# Shaping a minibinder against an archaeal cyclophilin-like protein

The target was a cyclophilin TM1367-like domain-containing protein from a Candidatus Bathyarchaeota archaeon. Its binding site consisted mostly of strands and loops, mixing aromatic and aliphatic side chains with charged and polar ones.

Target sequence: MIRLASPSRIPIKIFVEDVGESRGELILFLAPKTVNMIVKALPLEGKIVKLEGEIYFLTPIKTGVEKGKDTVEPGTIAYWPQANAICIFYEGMRLYGKVNIIGKILENLEVFREAKNSGIIRVEKG

The starting minibinder, 63 residues long: MSRKQFLRIVARALHAYAEEHGNKTPEEVNDFIIDLVDEFEESKGAPEVKKEILKIVEEFVQQ

Predicted structure:
């Protein structure tokens, strides 16, 4: 029965070591190629770079701009092609450059505001 | 340039430079950026620290 179609929204759990956990979803329609590549690579783990209003971590995914946006809202999950990274924005901002918006945080966004530079983040399907 | 954008622009430039020149791995660039974030945060983003960071970045990419 579940072989009929892939869900358009893929739930994820996000763990920030020594801080807590969050829930979100990846959304196929936003960037189908990018989202598919990320889902196939889950679970992902990385070291947090803490910037003001966001965190990011490196991934093994290498793909270009797909439906790129230069403005993000709080709770946006995005792929950043120049760094091969996943970004999580806990504040809205305008970017220098484009990101592929791939999903959103659904619960506990403040985990990312409390995240520490060089902390560990893990993302799983679920 | 706002405080929020300075380190993001530096990080973007470093990853792009390393990809083009192949002289640093993404992990080496990322670890270097982590150190820059710590230094910038300690200084509260003081303008003279921005100049120091740009000089250190220049030295890093020339390795």
């Amino acid at each position: 029965m579940i072989r009929l179609a892939s869900p358009s929204r893929i739930p994820i759990k996000i763990f920030v070591e020594d801080v807590g956990e969050s829930r979100g979803e990846l959304i196929l329609f936003l960037a189908p190629k990018t989202v598919n590549m990320i889902v196939k690579a889950l679970p992902l783990e990385g070291k947090i770079v803490k910037l003001e209003g966001e965190i990011y971590f490196l991934t093994p995914i290498k793909t270009g701009v797909e439906k790129g946006k230069d403005t993000v809202e709080p709770g946006t999950i995005a792929y950043w092609p120049q760094a091969n990274a996943i970004c999580i924005f806990y504040e809205g901002m305008r970017l220098y450059g484009k990101v592929n918006i791939i999903g959103k945080i659904l619960e506990n966004l403040e985990v990312f505001r409390e995240a520490k530079n060089s902390g560990i983040i893990r993302v799983e399907k679920g | 340039m706002s405080r929020k954008q300075f380190l993001r622009i530096v990080a973007r430039a470093l990853h792009a430079y390393a990809e083009e020149h192949g002289n640093k791995t993404p992990e080496e660039v990322n670890d270097f950026i982590i150190d820059l974030v710590d230094e910038f945060e300690e200084s509260k983003g003081a303008p003279e620290v921005k100049k120091e960071i740009l000089k250190i970045v220049e030295e890093f990419v020339q390795q």

The binder's first helix lay against target residues L51, E54, W80, A83 and Y96, while its second crossed the target's K47, V49, L58 and N117. A script chose the changes, making each mutant from the current lead, the best design up to that point. All structures were modelled, and every verdict on binding is a prediction from those models, not a measurement.

## The second helix and the target's N117

The first mutant, V37I, scored about level with the starting design. Valine had rested against the target's N117, and isoleucine kept that contact while also reaching L51. The extra reach brought no clear benefit, so valine stayed.

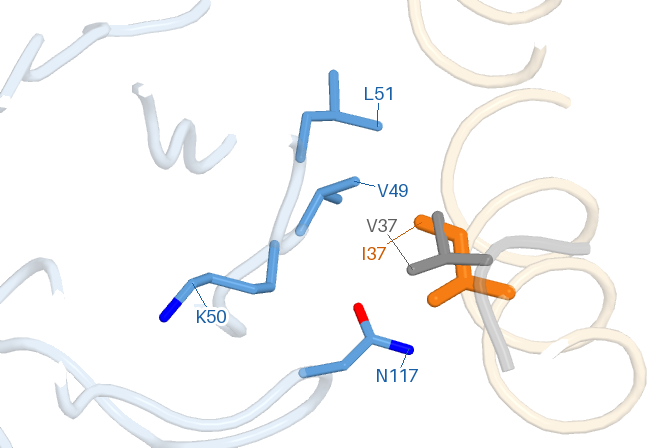
V37I beside target residues V49, K50, L51 and N117, with the old side chain in gray, the new one in orange and the target's residues in blue. Throughout, dashed lines are the polar contacts of just the one model drawn; a bond that most other predictions lack is treated as absent in the text.

V37T underperformed the starting design in silico. Threonine replaced the packing against the target's N117 with a hydrogen bond. Since isoleucine was tolerated, this position may have preferred a nonpolar surface to a hydroxyl, which must shed water to pair up.

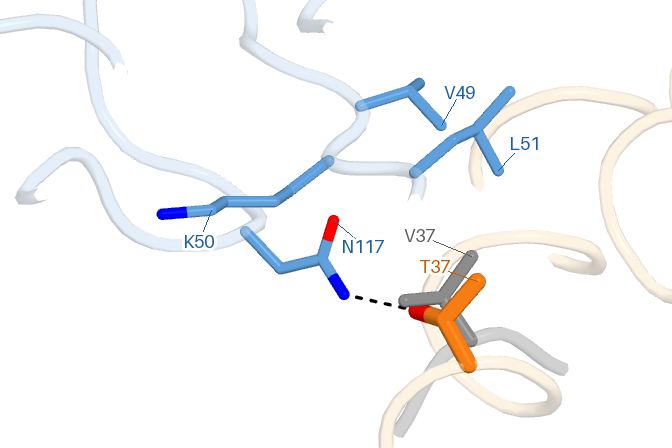
V37T with target residues V49, K50, L51 and N117.

With I34V, the modelled interface held roughly steady. The shorter side chain gave up packing against the target's K47, V49 and S118, although its backbone still bonded to N117. New contacts elsewhere may have compensated, and the change was not kept.

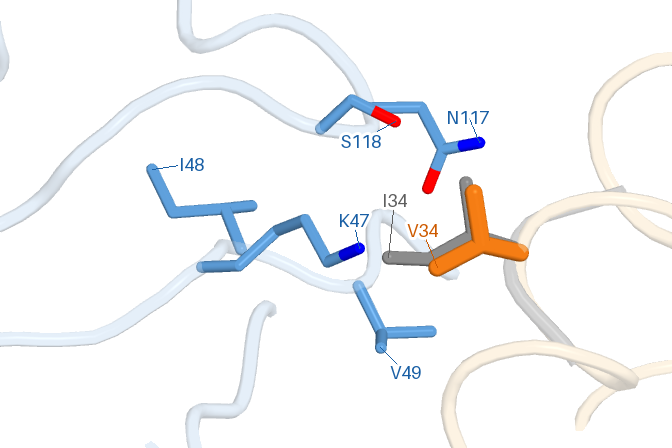
I34V near target residues K47, V49, N117 and S118.

## The aromatic patch and its surroundings

H15Y scored above the starting design and became the current lead. Histidine had packed only against the target's A83. Tyrosine kept that contact, added Y56, L58 and W80, and hydrogen-bonded to Y56. Its larger, hydroxyl-tipped ring seemed well matched to a patch offering both aromatic surface and a polar partner.

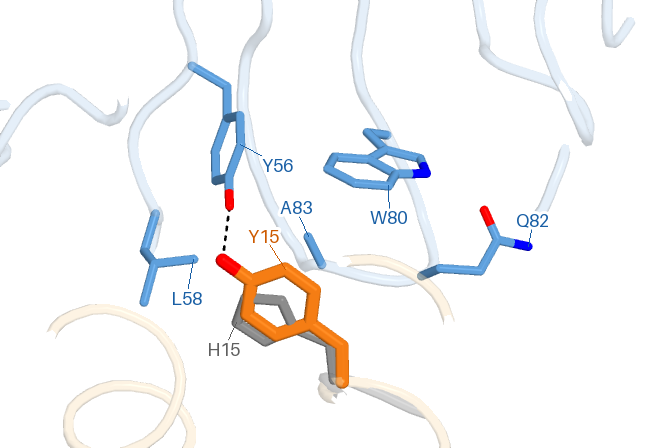
H15Y among target residues Y56, L58, W80, Q82 and A83.

N30T made the modelled interface deteriorate sharply. Asparagine had lain against the target's L58, but the mutant could not be placed reliably, leaving no new contacts to interpret. Threonine branches close to the backbone, which may have suited this helical position poorly.

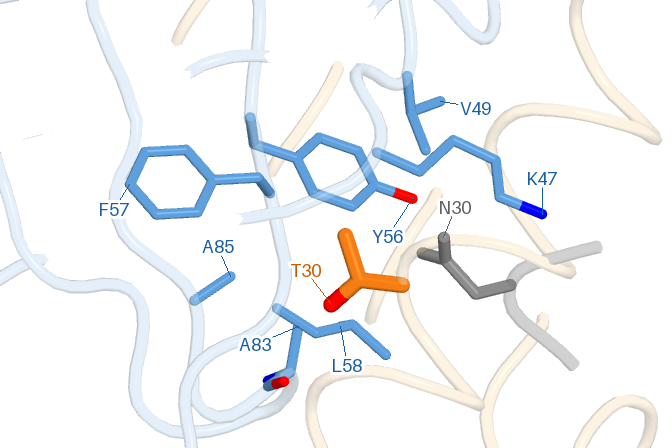
N30T, laid onto the earlier design's pose, near target residues V49, Y56, L58 and A83.

R8I+E27L scored far below the current lead. The binder's R8 had formed a salt bridge with the target's E54 and packed against L51, W80 and L95, whereas binder E27 only grazed target L58. No dependable binding arrangement emerged, and neither change could be blamed individually.

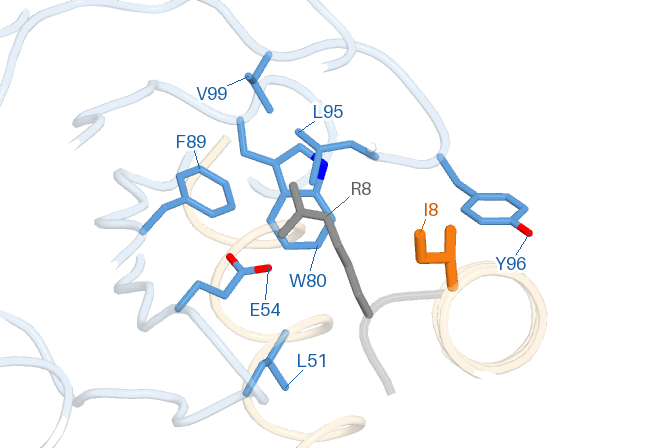
R8I, laid onto the earlier design's pose, with target residues including L51, E54, W80 and L95.

Y15R+V37L underperformed badly in silico, with no trustworthy placement on the target. It removed the tyrosine lying against target Y56 and W80, along with the valine beside target N117. Swapping that ring for a flexible, charged side chain was a plausible cause, though leucine could have contributed.

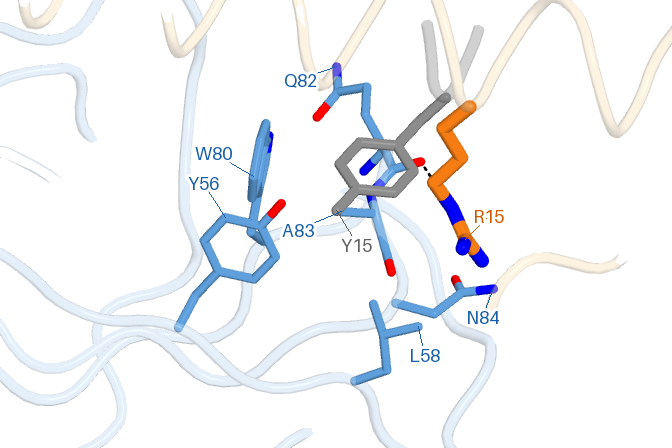
Y15R beside target residues Y56, L58, W80, Q82, A83 and N84.

E27D left the modelled interface essentially unchanged and was not carried forward. Both glutamate and the shorter aspartate merely brushed the target's L58, so there was probably little to gain or lose.

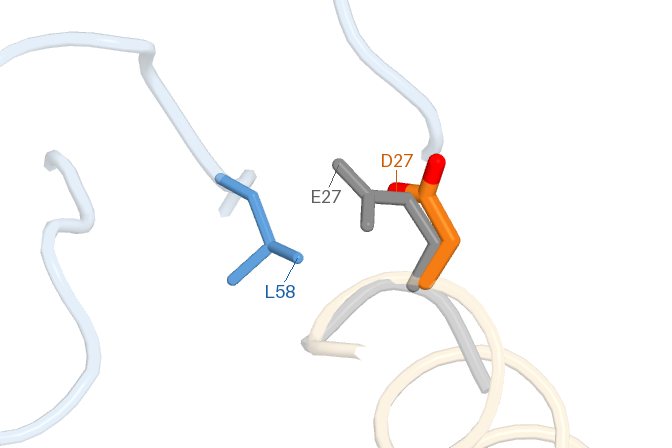
E27D next to the target's L58.

## The first helix and the target's E52 loop

R8Q outperformed the current lead in silico and was kept alongside H15Y. Glutamine surrendered arginine's packing and its salt bridge to target E54, settling against target M93 instead. The binder's R3 and K4 also lost their salt bridges to the target's E52 and E91.

In exchange, the backbones of binder F6 and L7 hydrogen-bonded to target E52, and L7 packed against it. The first turn of a helix has unpaired backbone NH groups that suit an acidic partner, so the smaller residue may have let the helix settle onto E52.

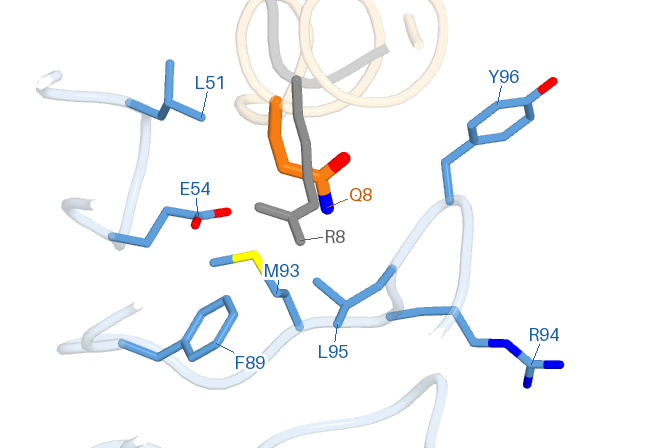
R8Q with target residues including L51, E54, M93 and L95.

Y15L+E41N fell far below the current lead. Leucine still packed against the target's Y56, W80 and A83, but lost the Y56 hydrogen bond and the Q82 contact. Binder E41 had only skimmed target K50 and N117, and asparagine made no lasting contact. Losing tyrosine looked the likelier cause, although the changes were not separated.

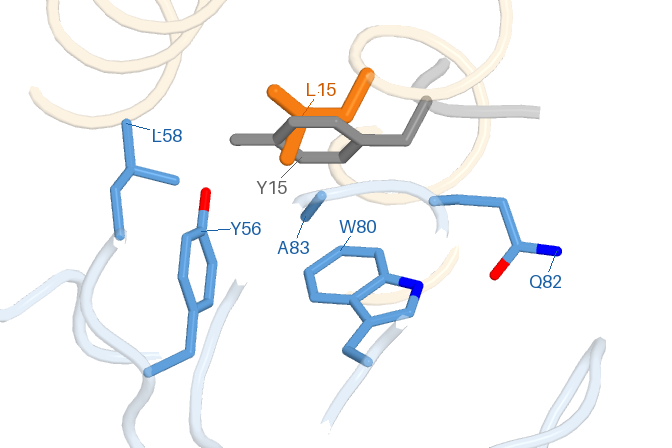
Y15L among target residues Y56, L58, W80, Q82 and A83.

## Along both helices, from margin to centre

With S43G, the modelled interface deteriorated severely. Neither serine nor glycine touched the target consistently, yet distant hydrogen bonds vanished, from binder Q5 to target R94 and from binder F6 and L7 to target E52. Glycine tends to destabilize helices, so the damage may have travelled through the binder's own fold.

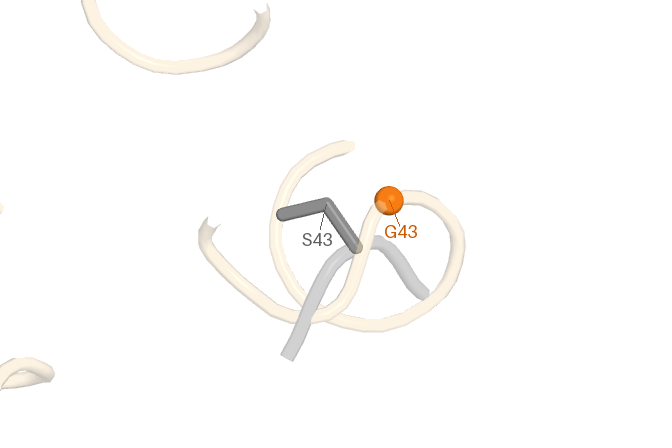
S43G, with no target residue close enough to be drawn.

L7Q+Y15Q underperformed in silico by a wide margin. Binder Q15 retained packing against target W80 and A83 but lost Y56 and Q82. Binder Q7 bonded to the backbone of target E52, while the bonds from the binder's own backbone at positions 6 and 7 disappeared. Both regions were disturbed, so either change could have been responsible.

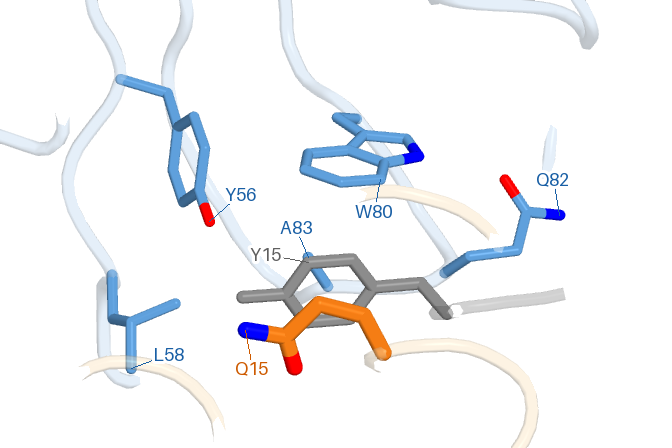
Y15Q with target residues Y56, L58, W80, Q82 and A83.

E41H scored below the current lead. Where glutamate had made only glancing contact, histidine hydrogen-bonded to the backbone of the target's K50. However, binder F6 and L7 lost their hold on target E52, suggesting that the local gain cost a more valuable arrangement.

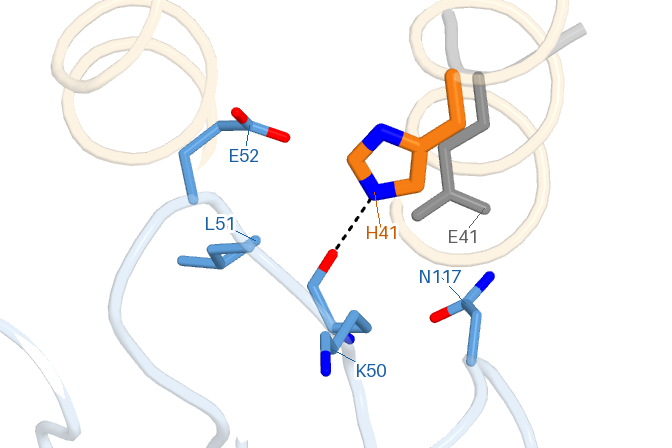
E41H near target residues K50, L51, E52 and N117.

L7M+I33M improved the modelled interface and became the current lead. Binder M7 kept the backbone bond to target E52 without leucine's packing, and binder M33, like isoleucine before it, hardly touched target V49, L51 and Y56. These contacts did not explain the gain, and neither methionine could be credited alone.

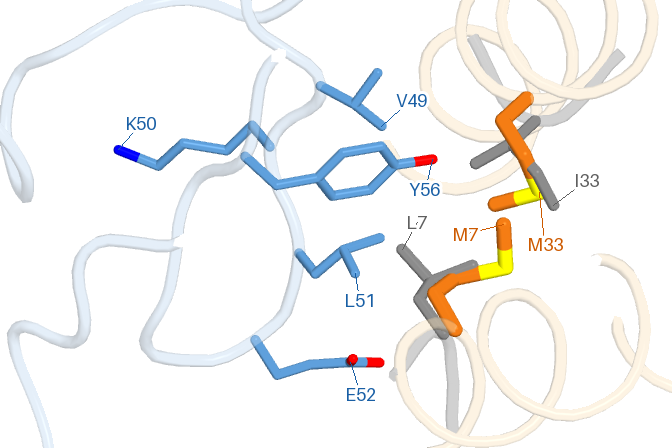
L7M+I33M with target residues V49, K50, L51, E52 and Y56.

N30T, now made in the methionine-bearing design, scored far below the current lead. Asparagine had still rested against the target's L58, and the threonine mutant again had no reliable placement. The repeat suggested a problem with the substitution itself.

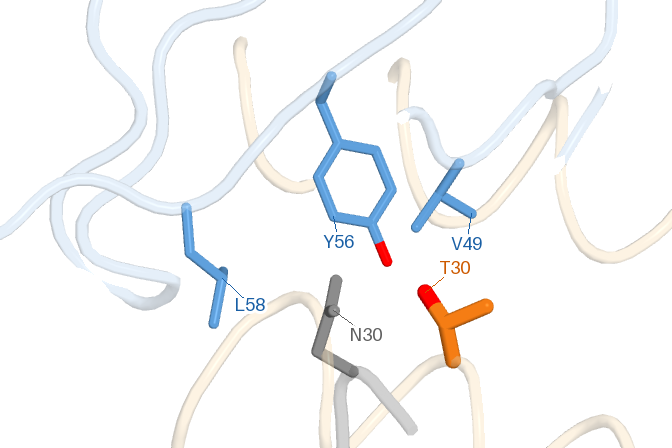
N30T, laid onto the earlier design's pose, beside target residues V49, Y56 and L58.

R3N performed on a par with the current lead in silico and was not kept. By then the binder's R3 had no persistent target contact, and asparagine only brushed target E52, consistent with a minor role for this loop position.

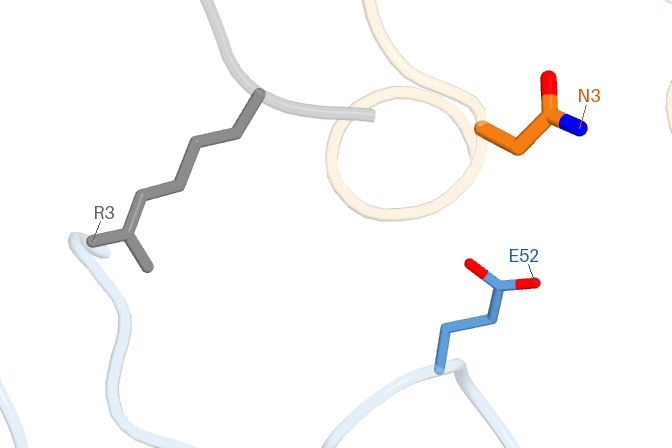
R3N near the target's E52, with the old binder laid onto the new pose.

## The whole interface

The best design carried L7M+Q8 in its first helix, together with Y15 and M33, making the full set of changes L7M+R8Q+H15Y+I33M. It scored far above the start, and its interface was predicted with confidence.

Final sequence: MSRKQFMQIVARALYAYAEEHGNKTPEEVNDFMIDLVDEFEESKGAPEVKKEILKIVEEFVQQ

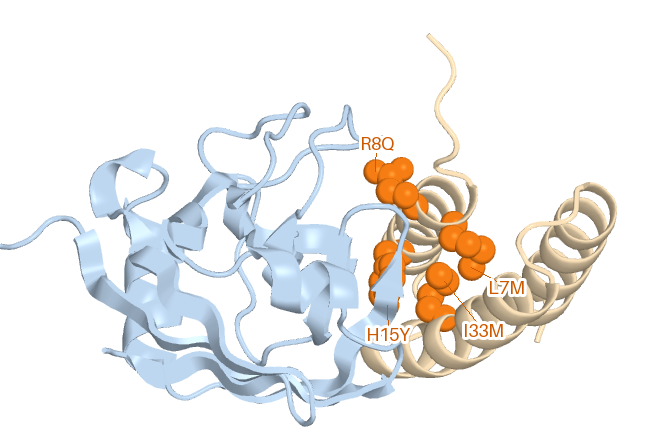
The final complex, with the target in pale blue, the binder in pale orange and the side chains that differ from the start as orange spheres.

Against this target, the predictions favored tyrosine at binder position 15, packing against target Y56, W80, Q82 and A83 and hydrogen-bonding to Y56. They also favored glutamine over arginine at position 8, with the binder's backbone at positions 6 to 8 bonding to target E52. In the final model, binder R12 supplied the salt bridge to target E54, binder I9 packed against target Y96, and binder Q5 and E19 hydrogen-bonded to target R94 and Q82. The methionines at 7 and 33 were favored as a pair.

On the second helix, the preferred design kept asparagine at 30 against target L58, branched nonpolar side chains at 34 and 37 near target V49 and N117, and aspartate at 38 bonding to N117. The predictions argued against threonine at 30 or 37, histidine at 41 and glycine at 43, and every mutant that replaced Y15 fared far worse, though always with another change present. Extra contacts alone were a poor guide: the models favored filling the aromatic patch while keeping the start of the first helix seated on the target's E52.